The binder, an antibody Fv, covers a surface made mostly of loops, with parts of neighbouring helices, on an N-acetylmuramoyl-L-alanine amidase from Terrabacteria group bacterium ANGP1. All structures and effects on binding described here are computed, not measured.

Target sequence: MPEDYQIIDLTLTLPRNPNSPYTPRNMASIHWIVVHHSAGPPDQTPETIARFHVETRGWSGIGYNHLIYEDGRIFAGRPLDVLPACVKGHNEESLCICFVGDFSTLPPSRTAIAAGIWLTRLLRNAYPQIIGLRGHREMPDQATPCPGAAFDLAGYRAQAGMLA

Starting design: VH: QVQLQESGGGLVQPRGSLKLSCAASGFAFGPYAMNWVRQAPGKGLEWVARIYSGLSGSATYYADSVRDRFTISRDDSQSMLYLQMNNLKTEDTGIYYCVRINDEYDFDYWGQGTTLTVSS VL: DIQLTQSPSSLAVSAGEKVTMNCKSSQNLNKPKDEGIDLAWYRQKPGQSPKLLIYWANVRYSGVPDRFTGSGSGTDFTLTISSVQAEDLAVYYCKQDDSGTTFGGGTKLEIK

The two are predicted to dock like this:
């Protein structure tokens, strides 16, 4: 595995809703890393995702904290100290990582998974209040197939050393 | 595509029991929450019950009018939704719809309904 | 529990006319930051199951003609049909999912 992973910080450059500031949250409330897929093209840019969230959904900005691409690139989107927009009714306790692509039938690339594991371990070490990792569909009272049926959540948790 | 087919309706006496079924096809049933919605003759829609997926904790919710009398359940291996109805009352008479909820789109698919008549 | 009151209970209009119908909530339907309002509109044609028209108070579901417009916030919501067609003969229901799940009583639309 490459030891030179880096997070490309887009927190100040992605499209924002000028009339809707982010809502602060207490970092101590973050208990879950929640994995998502974008359910769209694997090459959809961070700017395109953010524009959809802002312009079509009217949100404050991109809903996810991080994006992971099939080639292993990692981007920071929504800051961790504000509420994300990713798990209805549970945003306060969620840190959301989105794997860009549709993983309903084929899993993410091995490169994307390796990048995700690296990021997950980094976040767990930085924020000891995180107690586990779930797919979006595993969060309470969710009605979604996200992050896709082909995303091996049990395997991902085992590799990351995370509880369900 | 997406199809929801209710069955098991019929004529039942007050205080009787009946079990409704809904067969789902054309989508991955397991991750979705499922609902029953009823409609009395000539009346409006009334939500009855909801069950979330086992992946999200299998939570169930009921309207006050049916709590403790009705039990919603599902069999994901067969893509089936059920409603066990006990201690039936004449006010339970109506068409019962099987309904999928999608977190993005709300009640996006409805079945054709099955008719329950509770009459002495 | 949140009650939804729809008005009018019925109305009749000529084809091509504009129709406005209302749904009033007994409680403010909160709009959490970066979430949609949990209010939806359904159309039930005679002898048919309901079909989704509008979700998040104002977003048209796939395949719904642009003559249907949802609007409103807080306690007051509106469904507008800009130019009514004969196929719009139906009962229209609002539904909230903000606290529990409840439907309004419906508005019956007839075409003269």
């Amino acid at each position: 595995m490459p030891e030179d992973y880096q997070i490309i910080d887009l927190t100040l450059t992605l499209p924002r809703n000028p009339n809707s500031p982010y809502t602060p949250r207490n970092m101590a409330s973050i208990h879950w890393i929640v994995v998502h897929h974008s359910a769209g093209p694997p090459d959809q840019t961070p700017e395109t995702i953010a524009r959809f969230h802002v312009e079509t959904r009217g949100w404050s900005g991109i809903g996810y904290n991080h994006l992971i691409y099939e080639d292993g690139r990692i981007f920071a989107g929504r800051p961790l100290d504000v509420l994300p927009a990713c798990v209805k009714g549970h945003n306060e306790e969620s840190l959301c990582i989105c794997f860009v692509g549709d993983f309903s039938t084929l899993p993410p690339s091995r490169t994307a998974i390796a990048a995700g594991i690296w990021l997950t371990r980094l976040l767990r070490n930085a924020y000891p209040q995180i107690i586990g990792l779930r797919g979006h569909r595993e969060m309470p009272d969710q009605a979604t197939p996200c992050p896709g049926a082909a995303f091996d959540l049990a395997g991902y948790r085992a590799q990351a050393g995370m509880l369900a | 595509q997406v199809q929801l087919q209710e069955s098991g309706g019929g004529l039942v006496q007050p205080r009787g029991s009946l079990k409704l079924s809904c067969a789902a096809s054309g989508f991955a049933f397991g991750p979705y929450a499922m609902n029953w919605v009823r409609q009395a003759p000539g009346k409006g829609l009334e939500w009855v019950a909801r069950i979330y997926s086992g992946l999200s904790g299998s939570a169930t919710y009921y309207a006050d009018s049916v709590r403790d009398r009705f039990t919603i359940s599902r069999d994901d291996s067969q893509s089936m939704l059920y409603l066990q109805m006990n201690n039936l009352k004449t006010e339970d008479t109506g068409i019962y719809y099987c309904v999928r909820i999608n977190d993005e789109y709300d009640f996006d698919y409805w079945g054709q309904g099955t008719t329950l008549t509770v009459s002495s | 529990d949140i009650q939804l009151t729809q008005s009018p209970s019925s109305l009749a209009v000529s084809a091509g006319e504009k129709v406005t119908m209302n749904c009033k909530s007994s409680q403010n339907l909160n709009k959490p930051k970066d979430e949609g309002i949990d209010l939806a509109w359904y159309r039930q044609k005679p002898g048919q199951s309901p079909k989704l028209l509008i979700y998040w108070a104002n977003v048209r579901y796939s395949g719904v003609p642009d003559r249907f417009t949802g609007s409103g916030s807080g306690t007051d919501f509106t469904l507008t049909i800009s130019s009514v067609q004969a196929e719009d003969l139906a009962v229209y229901y609002c539904k909230q999912d903000d606290s529990g799940t409840t439907f309004g009583g419906g508005t019956k639309l007839e075409i003269k």

Numbering is sequential along each chain, not by an antibody scheme. Binder residues are marked heavy or light, and unmarked residues belong to the target. At the start, the heavy chain lies against Arg137 and the loop from Pro140 to Pro145, while light CDR-L1 meets Trp59, Ser60, Arg78 and Lys88. Each design is made from, and compared with, the best so far, called the incumbent.

The variant with heavy Leu55Asp and heavy Asp103Glu is predicted to bind more avidly than the starting design. In CDR-H2, heavy Asp55 adds a salt bridge to Arg137, which the leucine only rested against, although it also comes near the like-charged Glu138. In CDR-H3, the longer heavy Glu103 trades contacts with Gln142 and Ala143 for hydrogen bonds to His37 and Thr144 and packing against Ala39 and Pro145. Charge pairing and extra reach may both help, and both changes are carried forward.

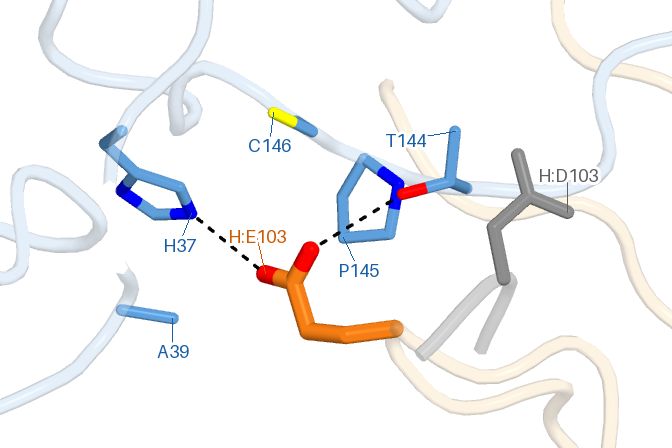
Heavy Asp103Glu beside His37, Ala39, Thr144 and Pro145, with the old side chain gray, the new one orange and target residues blue. Throughout, dashed lines are the polar contacts of just the one model drawn; some don't hold up in repeat predictions, and the text doesn't count them.

With heavy Tyr52Arg and light Lys33Ser, Asp34Tyr and Glu35Gln, the predicted grip is far looser than before. Light Asp34 had hydrogen-bonded to Trp59 and Ser60 and formed a salt bridge with Arg78, whereas the tyrosine merely lies against Lys88. Its neighbours lose hydrogen bonds to Pro21, Thr23 and Gly89. Heavy Arg52 exchanges aromatic packing for bonds to the target backbone, which apparently does not compensate.

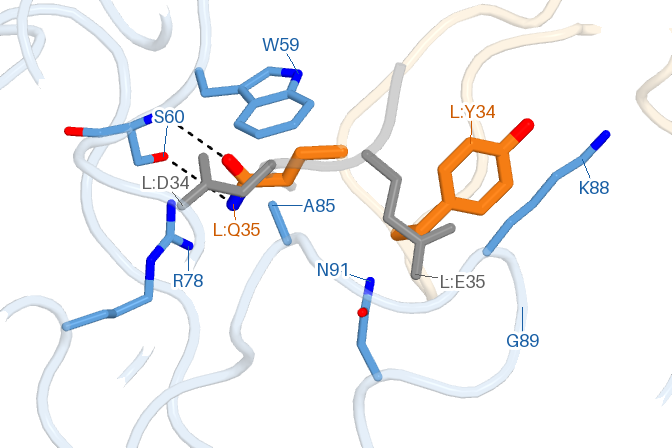
Light Asp34Tyr and Glu35Gln with Trp59, Ser60, Arg78 and Lys88.

With heavy Ser53Glu and light Asp34Ser, the binder is predicted to bind less tightly. Heavy Glu53 gains a salt bridge to Arg137, but heavy Asp55 loses its own, so one acid simply replaces another. Light Ser34, short and uncharged, touches Ala85 and leaves the network around Ser60 and Arg78.

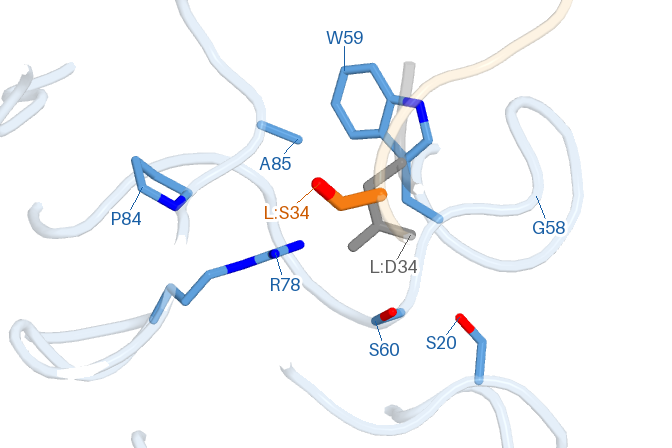
Light Asp34Ser with Trp59, Ser60, Arg78 and Ala85.

Once heavy Tyr52Ile and heavy Glu103Asp are in the sequence, expected affinity is lower. The isoleucine only grazes Gln142, where the tyrosine ring lay against Asp141 and Ala143. Heavy Asp103 returns to the Ala143 backbone and pairs with Lys88, but no longer reaches His37 or Pro145. Either shortened side chain could account for the decline.

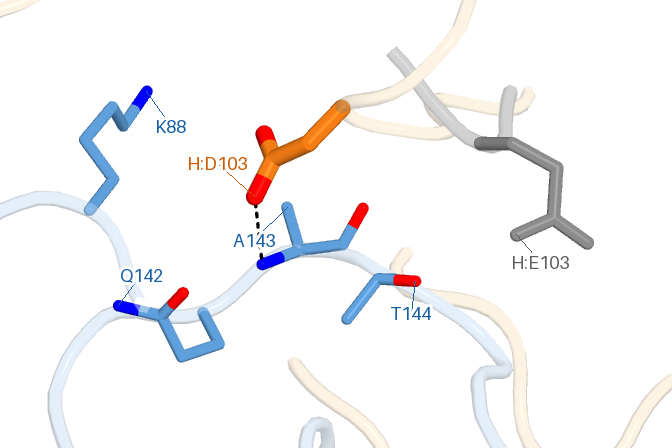
Heavy Glu103Asp with Lys88, Gln142, Ala143 and Thr144.

Set against the incumbent, heavy Ser56Thr is computed to be about equivalent. The CDR-H2 serine's hydrogen bonds to the Arg137 and Gln142 backbone give way to packing against Arg137 and Glu138. Heavy Glu103 also shifts from His37 toward Lys88 and Ala143, suggesting that it has more than one workable arrangement. The serine stays.

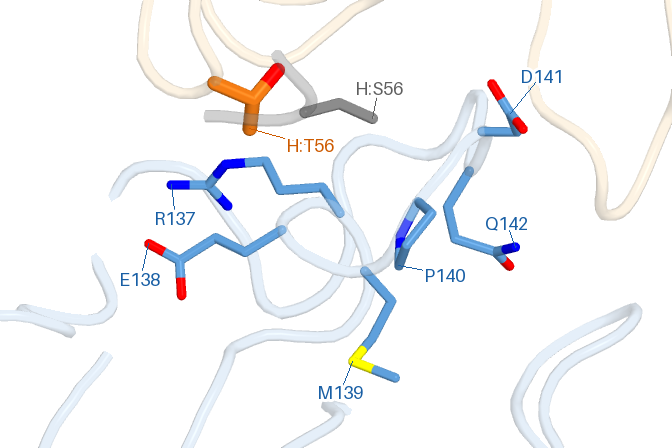
Heavy Ser56Thr beside the stretch from Arg137 to Gln142.

The light Val59Ile variant is expected to bind about as well as the incumbent. The larger CDR-L2 side chain keeps its contact with Thr56 and adds Arg57, while heavy Glu104 loses its salt bridge to that arginine and heavy Glu103 again leaves His37. The extra bulk brings no evident net gain and is not retained.

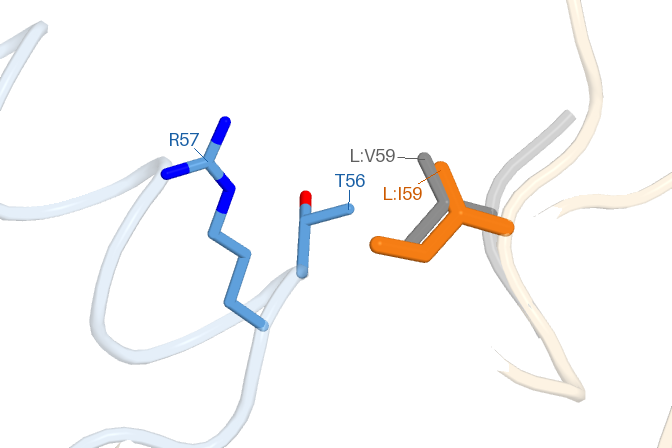
Light Val59Ile with Thr56 and Arg57.

With heavy Ser56Gln and Ala59Asn and light Lys33Trp and Asp34Met, the modelled grip is looser. Heavy Gln56 rests on Glu138 without the serine's hydrogen bonds, and heavy Asn59 and light Trp33 make only glancing contacts. Light Met34, lacking a charge to offer Arg78, lies against Lys88. Light Glu35 takes over bonding to Ser60 but gives up Gly89, so the repair seems partial.

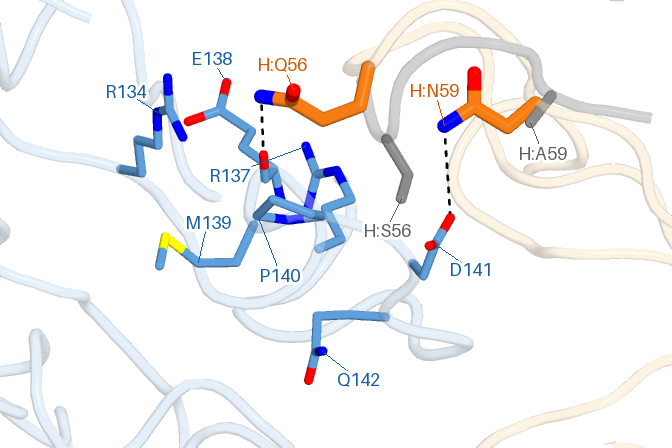
Heavy Ser56Gln and Ala59Asn near Arg137, Glu138, Asp141 and Gln142.

With heavy Tyr105Glu alone, the binder is predicted to bind more tightly. The CDR-H3 tyrosine lay against Lys88 and Gln142 through Thr144, and hydrogen-bonded to His136 and Gln142. The glutamate keeps only to Ala143, touching it and bonding to its backbone. This smaller footprint does not readily explain the gain, though an acid may suit the vicinity of Lys88. The change joins the incumbent.

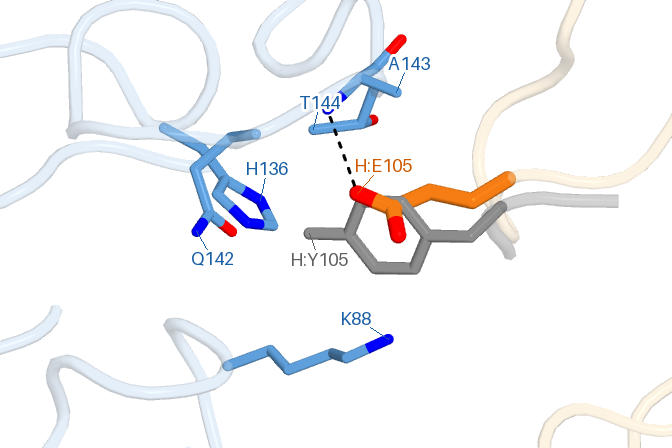
Heavy Tyr105Glu with Lys88, His136, Gln142, Ala143 and Thr144.

Once heavy Tyr52Phe and light Asp34Glu are introduced, predicted affinity falls. The phenylalanine preserves the packing along Asp141, Gln142 and Ala143, which points toward the light chain as the cause. Light Glu34 retains the charge but leaves Ser60 and Arg78 for Lys88, Gly89 and Asn91, and light Lys33 loses Pro21 and Thr23. Side-chain length thus seems to matter as well as charge.

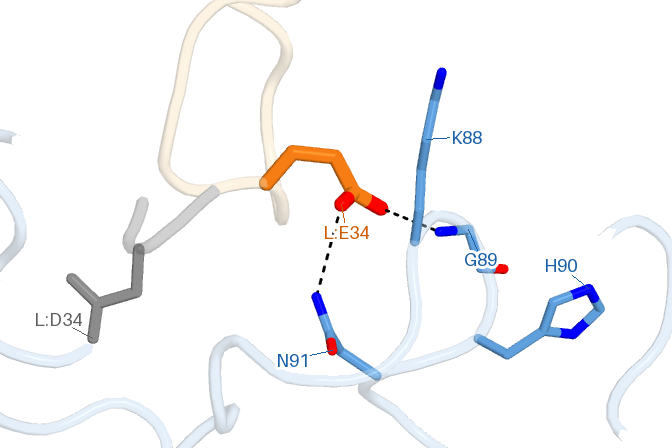
Light Asp34Glu with Lys88, Gly89 and Asn91.

Relative to the incumbent, heavy Glu103Leu with light Asp34Ser is computed to be far worse. The leucine sits against Lys88, Ala143 and Thr144, and cannot make the glutamate's side-chain hydrogen bonds to His37 and Thr144. Light Ser34 again settles by Ala85, away from Arg78. Losing an acidic anchor on each chain plausibly explains the size of the drop.

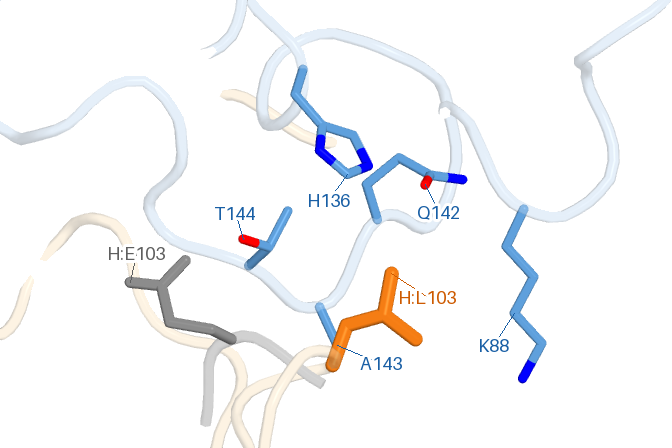
Heavy Glu103Leu with Lys88, Ala143 and Thr144.

The variant combining heavy Ala33Val, Gly54Lys and Asn102Gly with light Lys33Gly is predicted to bind more avidly than the incumbent. Heavy Val33 presents a larger hydrophobic group to Ala143, heavy Lys54 makes no stable contact, and heavy Gly102, like the asparagine, only skims the target. Light Gly33 gives up the hydrogen bonds to Pro21 and Thr23, which therefore appear dispensable. Light Trp56 gains contact with Phe52, while heavy Glu105 loses its bond to Ala143. The contacts single out no cause, and all four changes are carried forward.

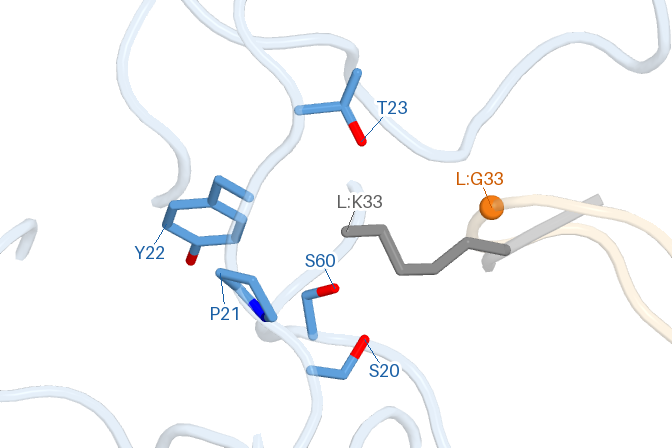
Light Lys33Gly beside Pro21 and Thr23.

With heavy Ala28Lys and Asp55Leu and light Asp34Glu and Asp38Asn, the predicted grip is much looser. Heavy Lys28 gains contact with Ala149, but neutral side chains at heavy 55 and light 38 remove the salt bridges to Arg137 and Lys88. Light Glu34 again turns from Arg78 toward Gly89 and Asn91. The combined loss of charge pairs is the probable cause.

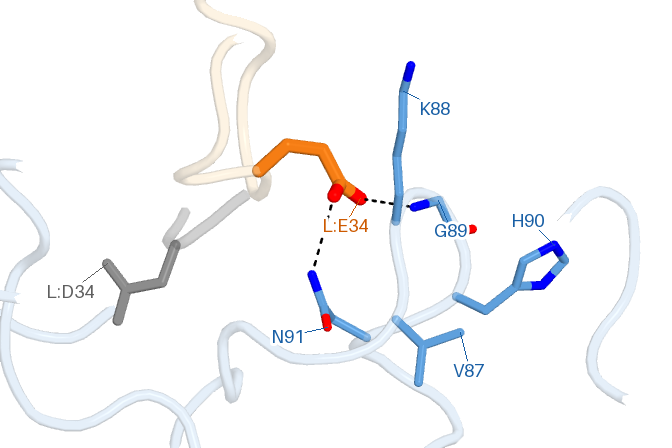
Light Asp34Glu beside Lys88, Gly89 and Asn91.

With heavy Tyr52Leu, Asp55Ser and Ser56Ala and light Asp34Ala, the modelled binder holds less tightly. The smaller CDR-H2 side chains hardly reach the target, forfeiting the ring's packing and both the salt bridge and the backbone hydrogen bond to Arg137. Light Ala34 bonds to Trp59 through its own backbone, but has no polar side chain for Ser60 or Arg78.

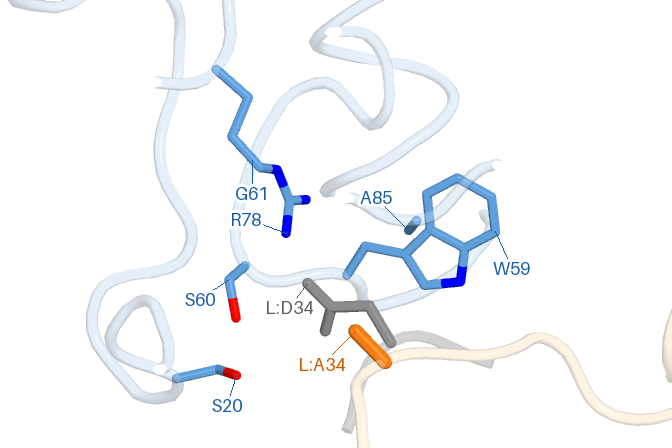
Light Asp34Ala with Trp59, Ser60 and Arg78.

Once heavy Asp55His, Ser56Asn and Glu103Met and light Asp34Gln are in place, expected affinity is far lower. Heavy His55 and heavy Asn56 still hydrogen-bond to Arg137, but the salt bridge is gone. Heavy Met103 retains only Ala39, and light Gln34 drifts toward Lys88 and Gly89. Light Glu35 picks up Ser60 and Arg78, yet this apparently cannot offset the removal of three acids.

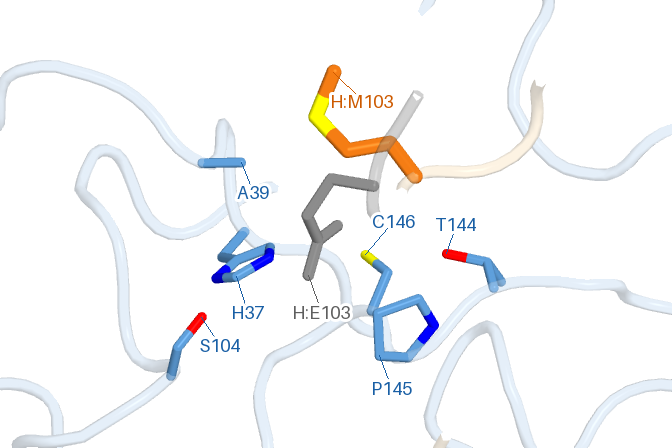
Heavy Glu103Met with His37, Ala39, Thr144 and Pro145.

Compared with the incumbent, heavy Tyr52Phe and Glu105Asp with light Gly36Ile and Asp38Glu are computed to be far worse. Heavy Phe52 preserves the packing, heavy Asp105 is as marginal as the glutamate has become, and light Glu38 keeps the salt bridge to Lys88. Light Ile36, however, now presses against Trp59, and the unchanged light Asp34 loses its contact with Trp59 and its hydrogen bonds to Ser60. Added bulk in place of a flexible glycine may displace the loop, though this change is not tested alone.

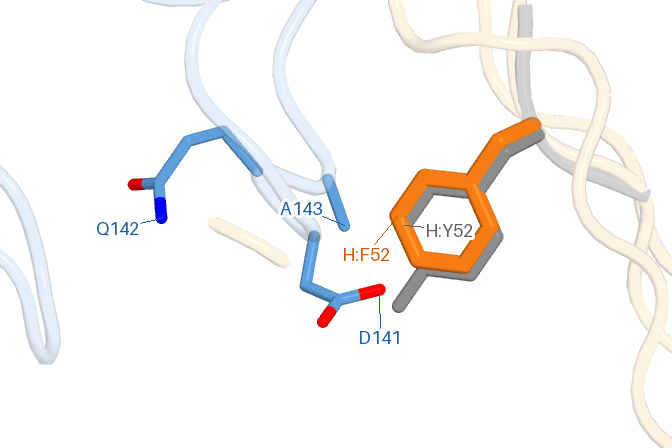
Heavy Tyr52Phe with Asp141, Gln142 and Ala143.

The best design overall carries heavy Ala33Val, Gly54Lys, Leu55Asp, Asn102Gly, Asp103Glu and Tyr105Glu, and light Lys33Gly. It is predicted to bind far better than the starting design, with a confidently modelled interface.

Final design: VH: QVQLQESGGGLVQPRGSLKLSCAASGFAFGPYVMNWVRQAPGKGLEWVARIYSKDSGSATYYADSVRDRFTISRDDSQSMLYLQMNNLKTEDTGIYYCVRIGEEEDFDYWGQGTTLTVSS VL: DIQLTQSPSSLAVSAGEKVTMNCKSSQNLNKPGDEGIDLAWYRQKPGQSPKLLIYWANVRYSGVPDRFTGSGSGTDFTLTISSVQAEDLAVYYCKQDDSGTTFGGGTKLEIK

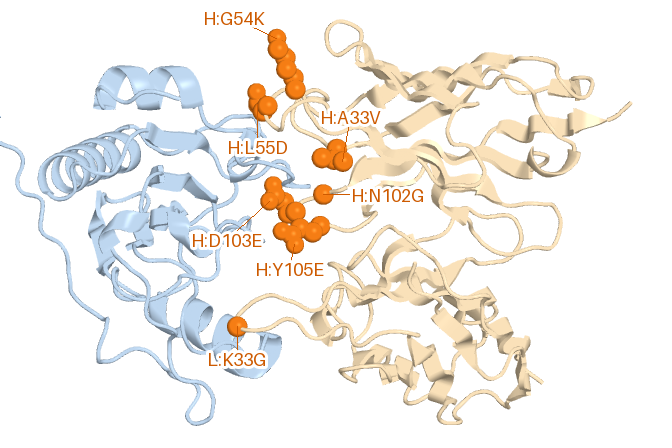
The whole final complex, with the target pale blue, the binder pale orange and side chains that differ from the start as orange spheres.

The predictions favor acids placed to meet this target's basic and polar groups: light Asp34 at Ser60 and Arg78, an acid at light 38 for Lys88, heavy Asp55 at Arg137, and heavy Glu103 reaching toward His37. Light Asp34 has the most consistent support, since every design replacing it fares worse, even with glutamate, although each also carries other changes. Around these anchors, the favored design has an aromatic ring at heavy 52 along Asp141 to Ala143, a small hydrophobic residue at heavy 33, and light Trp56 against Phe52 and Arg57. Glutamate is preferred to tyrosine at heavy 105, while serine or threonine serves at heavy 56, and valine or isoleucine at light 59. The predictions argue against neutralizing the anchoring acids, replacing the heavy 52 ring with a non-aromatic side chain, or adding bulk to CDR-L1 near Trp59.